# Mutating a minibinder against a bacterial PDZ domain protein

The starting design is an 87-residue minibinder that rests two helices against its target, a PDZ domain-containing protein from a Deltaproteobacteria bacterium.

Target sequence: MEYPITPTDLRNLMSGEGGVDLERIVENGKQVAMRVVGVSPGTTAARLGARNGDTIETINDMPLSSVAEAYRIAAAVAKEPRIVIKGKRGDEPYETVLRFQA

Starting binder: SSSSSSLSAYFKKGFMFLADAIAAYRAGNKRLLRRIARKIEDFADRLEEAEEDDDDDDDDDDDDDDDDLVDAARKLKKAIRSLKKDA

Predicted structure:
């Protein structure tokens, strides 16, 4: 699914003020994904297709292998026209595309 | 088996600063971006200081909950430097 975003939308998502928070998913001592939690109806996160329980495995094909790596990924995607989020929803793979507005 | 944990407040605050920097970058506001970059550098220095606190932290129960604060600080500085370079 593809959604237009503004820099304000991204700020709200990254700050948690848009009704989203992230939890680390660790397997065998390594972070393999982050899980979306705390999404409420009517928030920026909900409008952009986030659902509680979704995982995020990659962003623009870059693995979310640590919280520190997420900083580097954020800076990299800021330079791109699109942010492509991939992970699982339940047992099903999903993809969300966030397109920066001019 | 797998486990999950919440982000620490330090990591979340880093994301808030970085989101502001991204907004300034995309708006073409180089002056604001440089101001935010100084704040991020200061925040990253505080992250490193939290790692080097006065206590000698010899705890064998540290684990895979969070990333190393030094690595997080380094990655945060690299992220903001990359945005400044391209701005």
């Amino acid at each position: 699914m593809e959604y237009p975003i503004t820099p304000t939308d991204l700020r709200n998502l990254m700050s948690g003020e848009g009704g989203v928070d992230l939890e680390r998913i660790v397997e065998n001592g390594k972070q393999v994904a982050m899980r979306v939690v705390g999404v409420s109806p009517g928030t920026t996160a909900a409008r952009l297709g986030a659902r509680n329980g979704d995982t995020i495995e990659t962003i623009n094909d870059m693995p979310l292998s640590s919280v520190a790596e997420a900083y580097r990924i954020a800076a990299a995607v800021a330079k791109e026209p699109r942010i492509v989020i991939k992970g699982k929803r339940g047992d099903e793979p999903y993809e969300t595309v966030l397109r920066f507005q001019a | 088996s797998s486990s999950s944990s919440s982000l620490s407040a330090y990591f979340k605050k880093g994301f808030m600063f970085l989101a502001d920097a991204i907004a300034a970058y995309r708006a073409g506001n180089k002056r604001l971006l440089r101001r935010i970059a100084r704040k991020i550098e200061d925040f990253a220095d505080r992250l490193e200081e939290a790692e080097e606190d006065d206590d000698d932290d010899d705890d064998d129960d540290d684990d895979d909950d969070d990333d190393d604060l030094v690595d997080a600080a380094r990655k945060l500085k690299k992220a903001i430097r990359s945005l400044k370079k391209d701005a």

The binder's helix 1 lays F11, F15, L18 and I22 along a largely nonpolar target surface that includes M14, V67, Y71 and A74. Helix 3 covers the target's A68, Y71 and K79, while the N-terminal loop meets a target strand at R24.

Every structure and binding effect here comes from a prediction model, so each is a plausible estimate rather than a measurement. Each trial mutates the best design so far, called the template.

## L83→A

Is the L83→A variant a tighter or a looser binder than the template? Much looser, by prediction. In helix 3, leucine rests against the target's K79, whereas alanine holds no lasting contact. The binder's I22 also loses the target's M14 and A74, and its S82 loses a hydrogen bond to K79, so leucine may brace the surrounding interface. L83 stays.

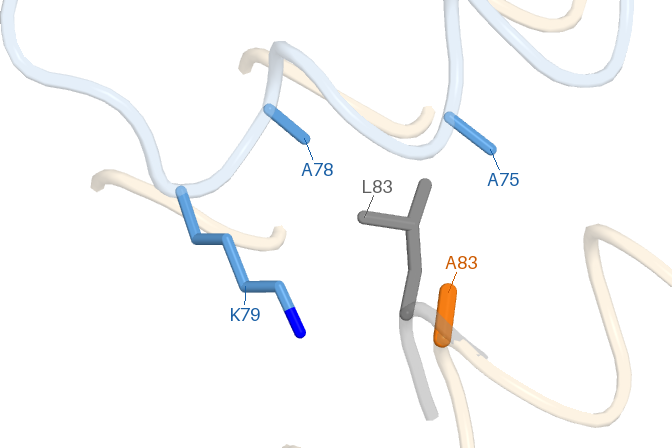
L83→A near the target's A75, A78 and K79, with the old side chain gray, the new one orange and target residues blue. These views use one predicted model apiece and draw its polar contacts as dashes; a bond that most other predictions lack is treated as absent in the text.

## R26→W and A72→W

Would R26→W with A72→W make binding worse or better? Worse, the model suggests. Tryptophan at 26 keeps arginine's contacts with the target's P7, F100 and A78 backbone, but drops the hydrogen bond to the E80 backbone. At 72, in helix 3, it trades the target's Y71 for V67. Either change could be responsible, and neither is kept.

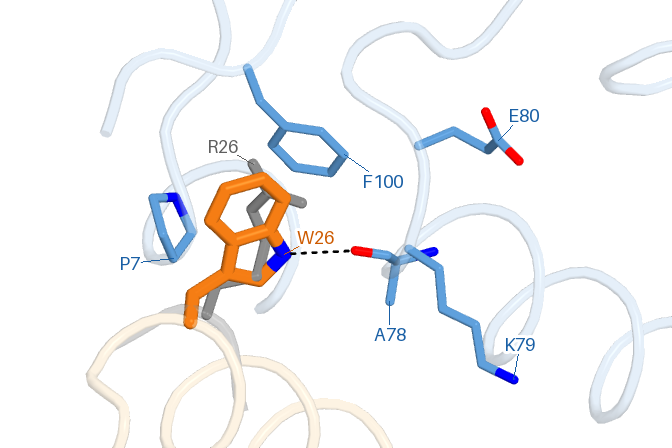
R26→W with the target's P7, A78, K79, E80 and F100.

## F15→P

Which way does F15→P move binding? Sharply downward, as modelled. Phenylalanine spans the target's V67, A70 and Y71, while proline reaches only M14 and Y71. The binder's F11 also loses its backbone hydrogen bond to Y71. Proline removes a broad ring and probably distorts helix 1, so F15 remains.

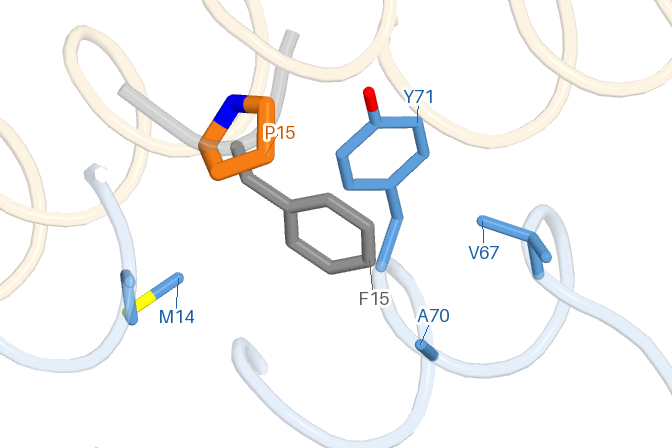
F15→P with the target's M14, V67, A70 and Y71.

## L18→I and R26→Y

If L18→I and R26→Y were the only differences, would binding stay the same? No, it is predicted to fall steeply. The binder adopts another pose, with residue 18 leaving the target's Y71 for A74, V77 and A78. Tyrosine at 26 touches the target's A102 and makes neither of arginine's backbone-directed hydrogen bonds. The two effects cannot be separated, and both mutations are discarded.

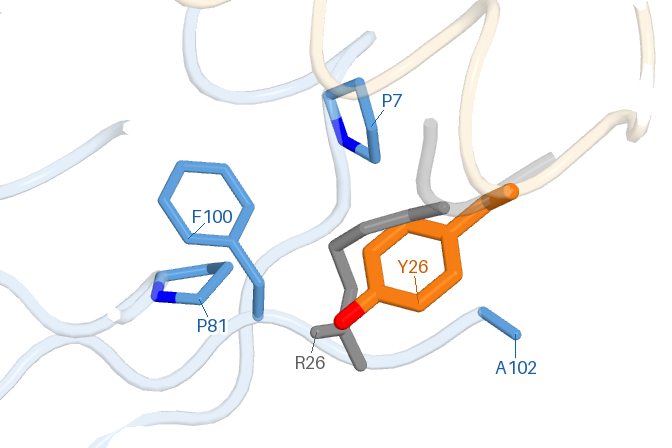
R26→Y with the target's P7, P81, F100 and A102, the old binder overlaid on the new pose.

## S3→A

Does S3→A give a tighter or a looser binder? Neither: predicted affinity roughly matches the template's. This loop position has no persistent target contact as serine or alanine, so the hydroxyl seems to matter little. The template is unchanged.

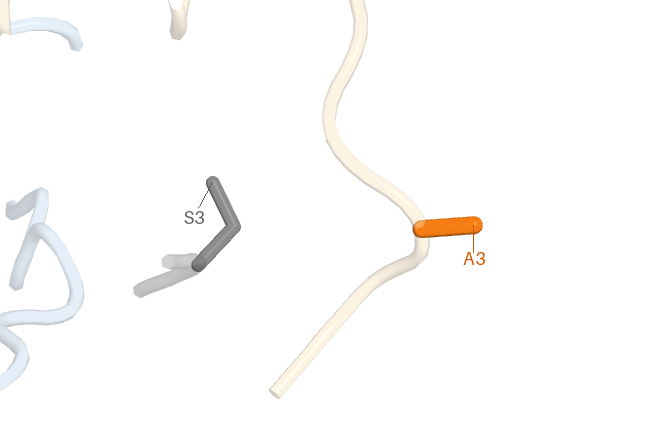
S3→A, the old binder overlaid on the new pose, with no target residue near enough to draw.

## A19→G

Would A19→G make this binder worse or better? Better, according to the prediction. Alanine presses on the target's R11 and M14, which glycine only grazes, and the binder's S1 gains hydrogen bonds to the target's N28. Glycine usually destabilizes helices, and the local contacts do not explain the gain, though losing the methyl may let helix 1 settle more comfortably. G19 joins the template.

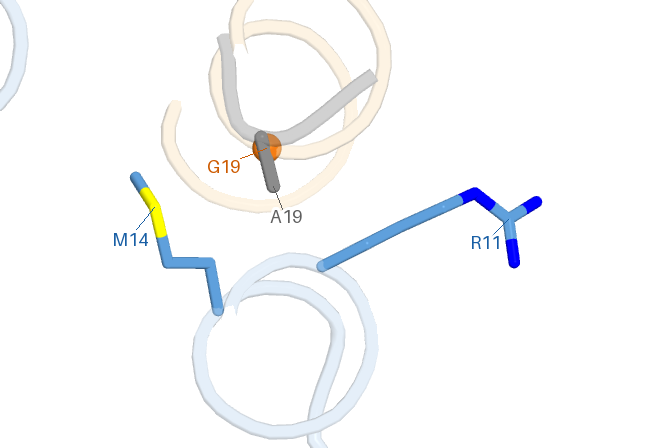
A19→G with the target's R11 and M14.

## F11→Y and K75→H

In which direction do F11→Y and K75→H shift binding? Neither, to judge by the model. Tyrosine preserves the packing on the target's V67 and the backbone hydrogen bond to Y71. Histidine, in helix 3, keeps the target's A68 but gives up lysine's salt bridge with E69. That bridge looks dispensable, unless the mutations offset each other. Neither is adopted.

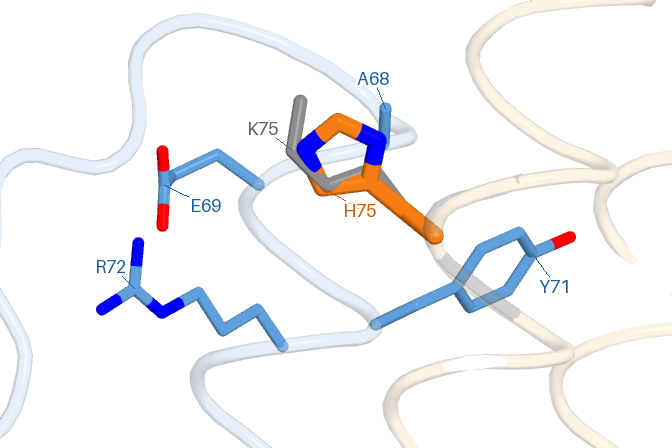
K75→H with the target's A68, E69, Y71 and R72.

## M16→L

With M16→L alone, would binding remain the same? Yes, it is expected to stay about level. Both side chains lean on the target's S15, a modest contact that either nonpolar residue can apparently supply. M16 stays.

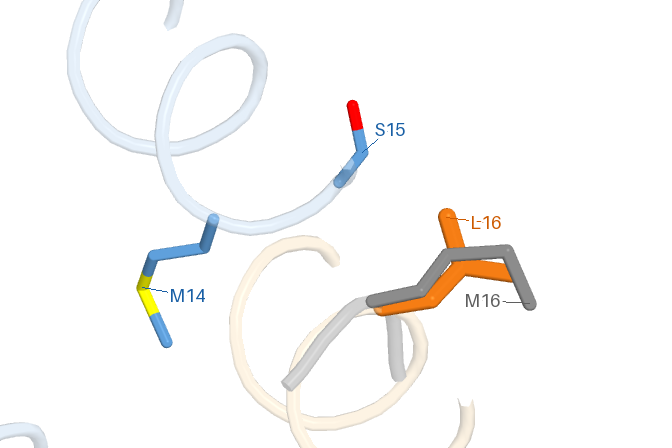
M16→L with the target's M14 and S15.

## D20→W

Is the D20→W variant tighter or looser? Neither, as computed. Aspartate forms a salt bridge with the target's R11, and tryptophan lies against that same arginine. The new packing may repay the lost charge pair. The template keeps D20.

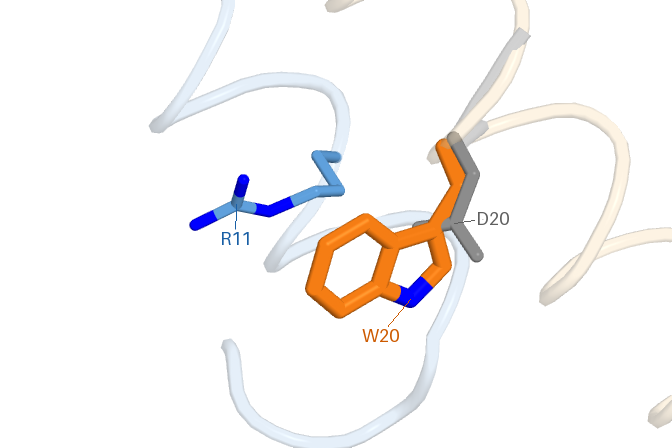
D20→W with the target's R11.

## K75→A

Would K75→A weaken or strengthen binding? The model expects it to strengthen. Alanine gives up the salt bridge to the target's E69, but retains A68 and adds Y71. Exposed salt bridges often contribute little, and a short side chain plausibly lets helix 3 approach the tyrosine. A75 is carried forward.

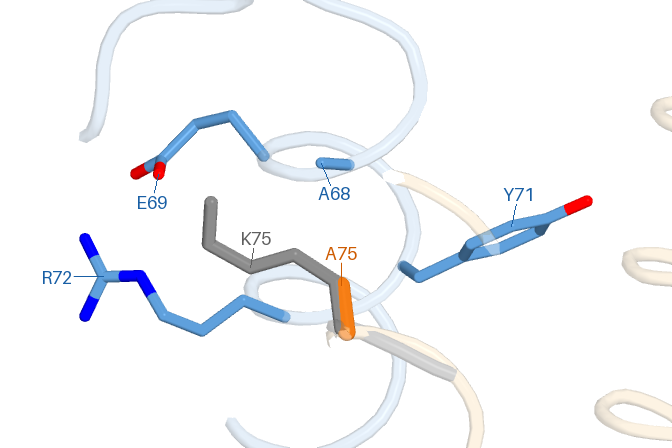
K75→A with the target's A68, E69, Y71 and R72.

## S5→Q and G14→I

Where do S5→Q and G14→I take binding? Far downward in the prediction. The pose changes, and residue 5 loses its backbone pairing with the target's R24. Glycine at 14 only brushes the target's Y71, whereas isoleucine sits against A70 and Y71. That bulk may displace helix 1, although this trial cannot isolate it. Both mutations are dropped.

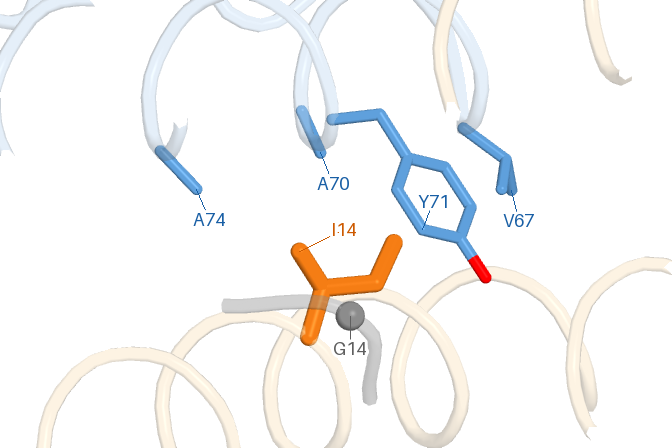
G14→I with the target's V67, A70, Y71 and A74, the old binder overlaid on the new pose.

## A75→L

If A75→L were the only change, would binding hold steady? No, it is predicted to decrease. Leucine touches the target's A68 but loses Y71, which lysine and histidine also miss. Small size therefore seems to matter more here than hydrophobicity, and alanine stays.

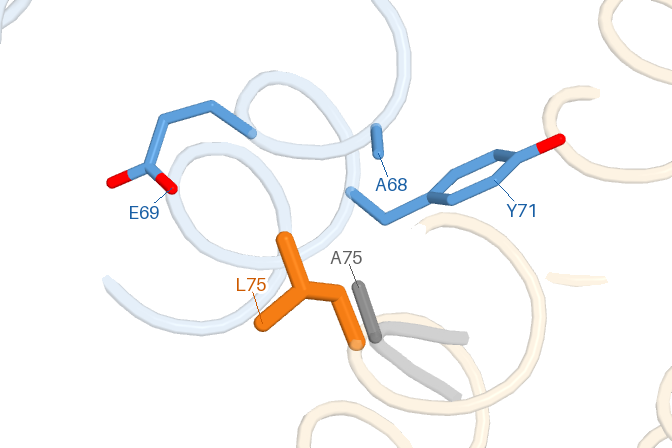
A75→L with the target's A68, E69 and Y71.

## L18→Y

Does L18→Y tighten or loosen binding? It loosens modelled binding greatly. Leucine fits among the target's M14, Y71 and A74, while tyrosine exchanges Y71 for the target's A75. The binder's own A75 loses Y71 too. As the earlier isoleucine variant also left Y71, leucine's particular shape probably suits this site. L18 is retained.

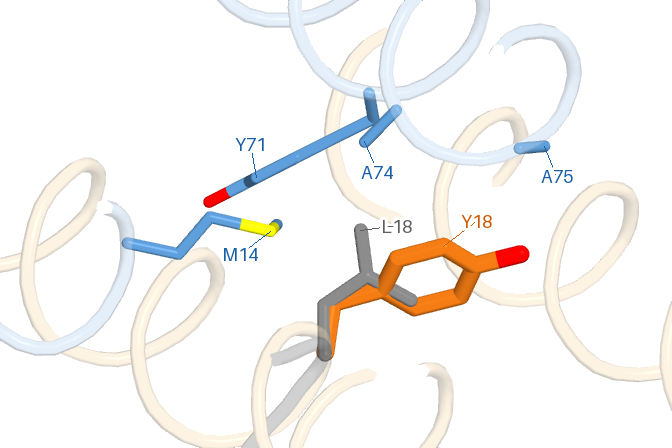
L18→Y with the target's M14, Y71, A74 and A75.

## S5→R

Would S5→R make binding worse or better? Neither, the model indicates. Arginine keeps the backbone pairing with the target's R24, which needs no particular side chain, and adds a contact with V26. This tolerance points to G14→I as the likelier cause of the earlier pose change, without proving it. S5 remains.

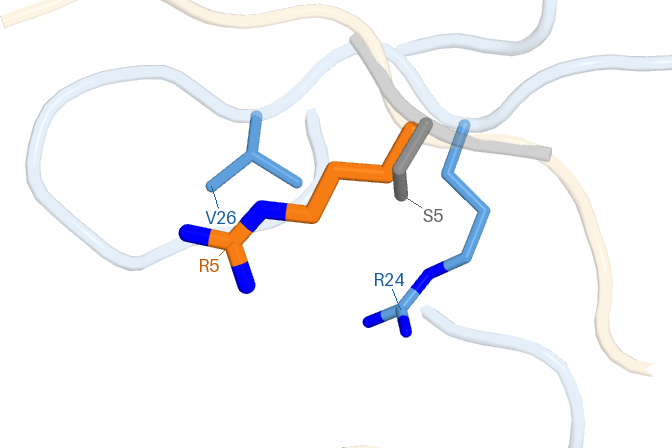
S5→R with the target's R24 and V26.

## S3→P and A23→L

Which way does binding go with S3→P and A23→L? Upward, by prediction. In helix 1, leucine extends alanine's contact with the target's R11 to include P7. Proline loses the backbone hydrogen bond that S3 by now makes with the target's V26, and only skims the strands. The binder's S2 and S4 gain hydrogen bonds to the target's E27, R35 and E23, while S1 releases N28. Added packing, a stiffer loop or both could account for the gain. Both mutations enter the template.

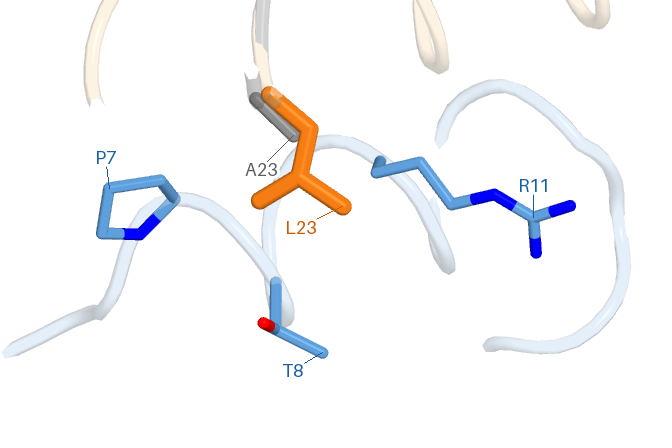
A23→L with the target's P7, T8 and R11.

## S82→W

With only S82→W changed, would binding remain the same? Yes, predicted binding is about equal. Serine hydrogen-bonds to the target's K79. Tryptophan lies on the target's A75 and K79 and makes hydrogen bonds with both, but the binder's Y25 loses the target's A78, perhaps cancelling the benefit. S82 stays.

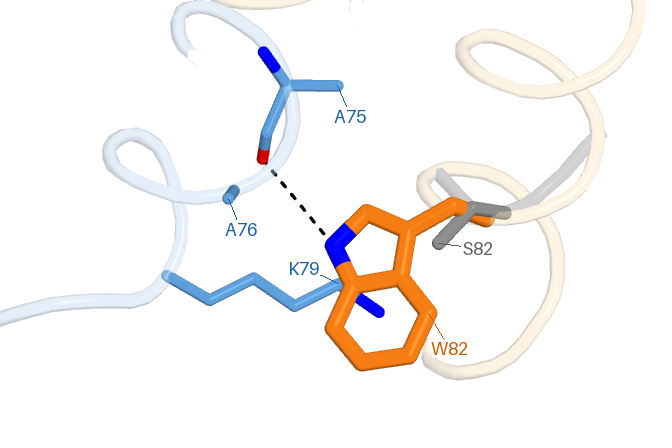
S82→W with the target's A75, A76 and K79.

## The best design

The best design carries S3→P, A19→G, A23→L and K75→A. It is predicted to bind far better than the start, with a confidently modelled interface.

Final binder: SSPSSSLSAYFKKGFMFLGDAILAYRAGNKRLLRRIARKIEDFADRLEEAEEDDDDDDDDDDDDDDDDLVDAARALKKAIRSLKKDA

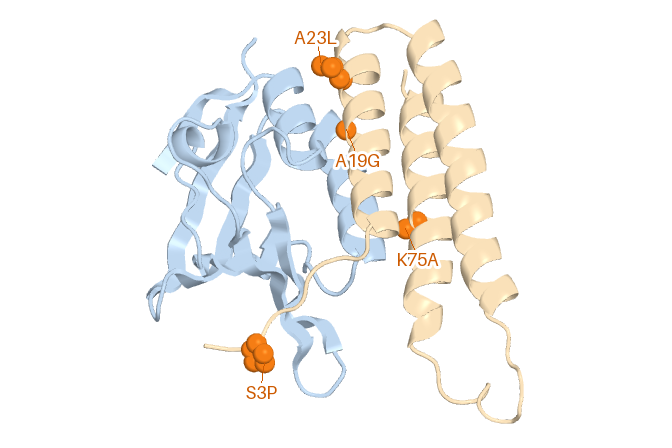
The final complex, with the target pale blue, the binder pale orange and side chains that differ from the start as orange spheres.

## What this target wants

The predictions favor a close nonpolar fit around the target's Y71, M14 and V67. The binder supplies it with an aromatic ring at 15 and leucine at 18, flanked by F11 and I22, while leucine at 83 appears to support the helix 3 side. Small residues fare best beside this core: glycine at 19, alanine at 75 and probably glycine at 14.

Evidence from paired mutations tentatively favors arginine at 26, bonding to the target's backbone, and leucine at 23 together with proline at 3. The loop's backbone pairing with the target's R24 looks worth preserving. Binder positions 5, 16, 20 and 82 tolerate substitution, and the salt bridges to the target's R11 and E69 appear replaceable.

The predictions argue against proline at 15, tyrosine at 18, shrinking L83, and adding bulk where the helices pass close to the target's Y71.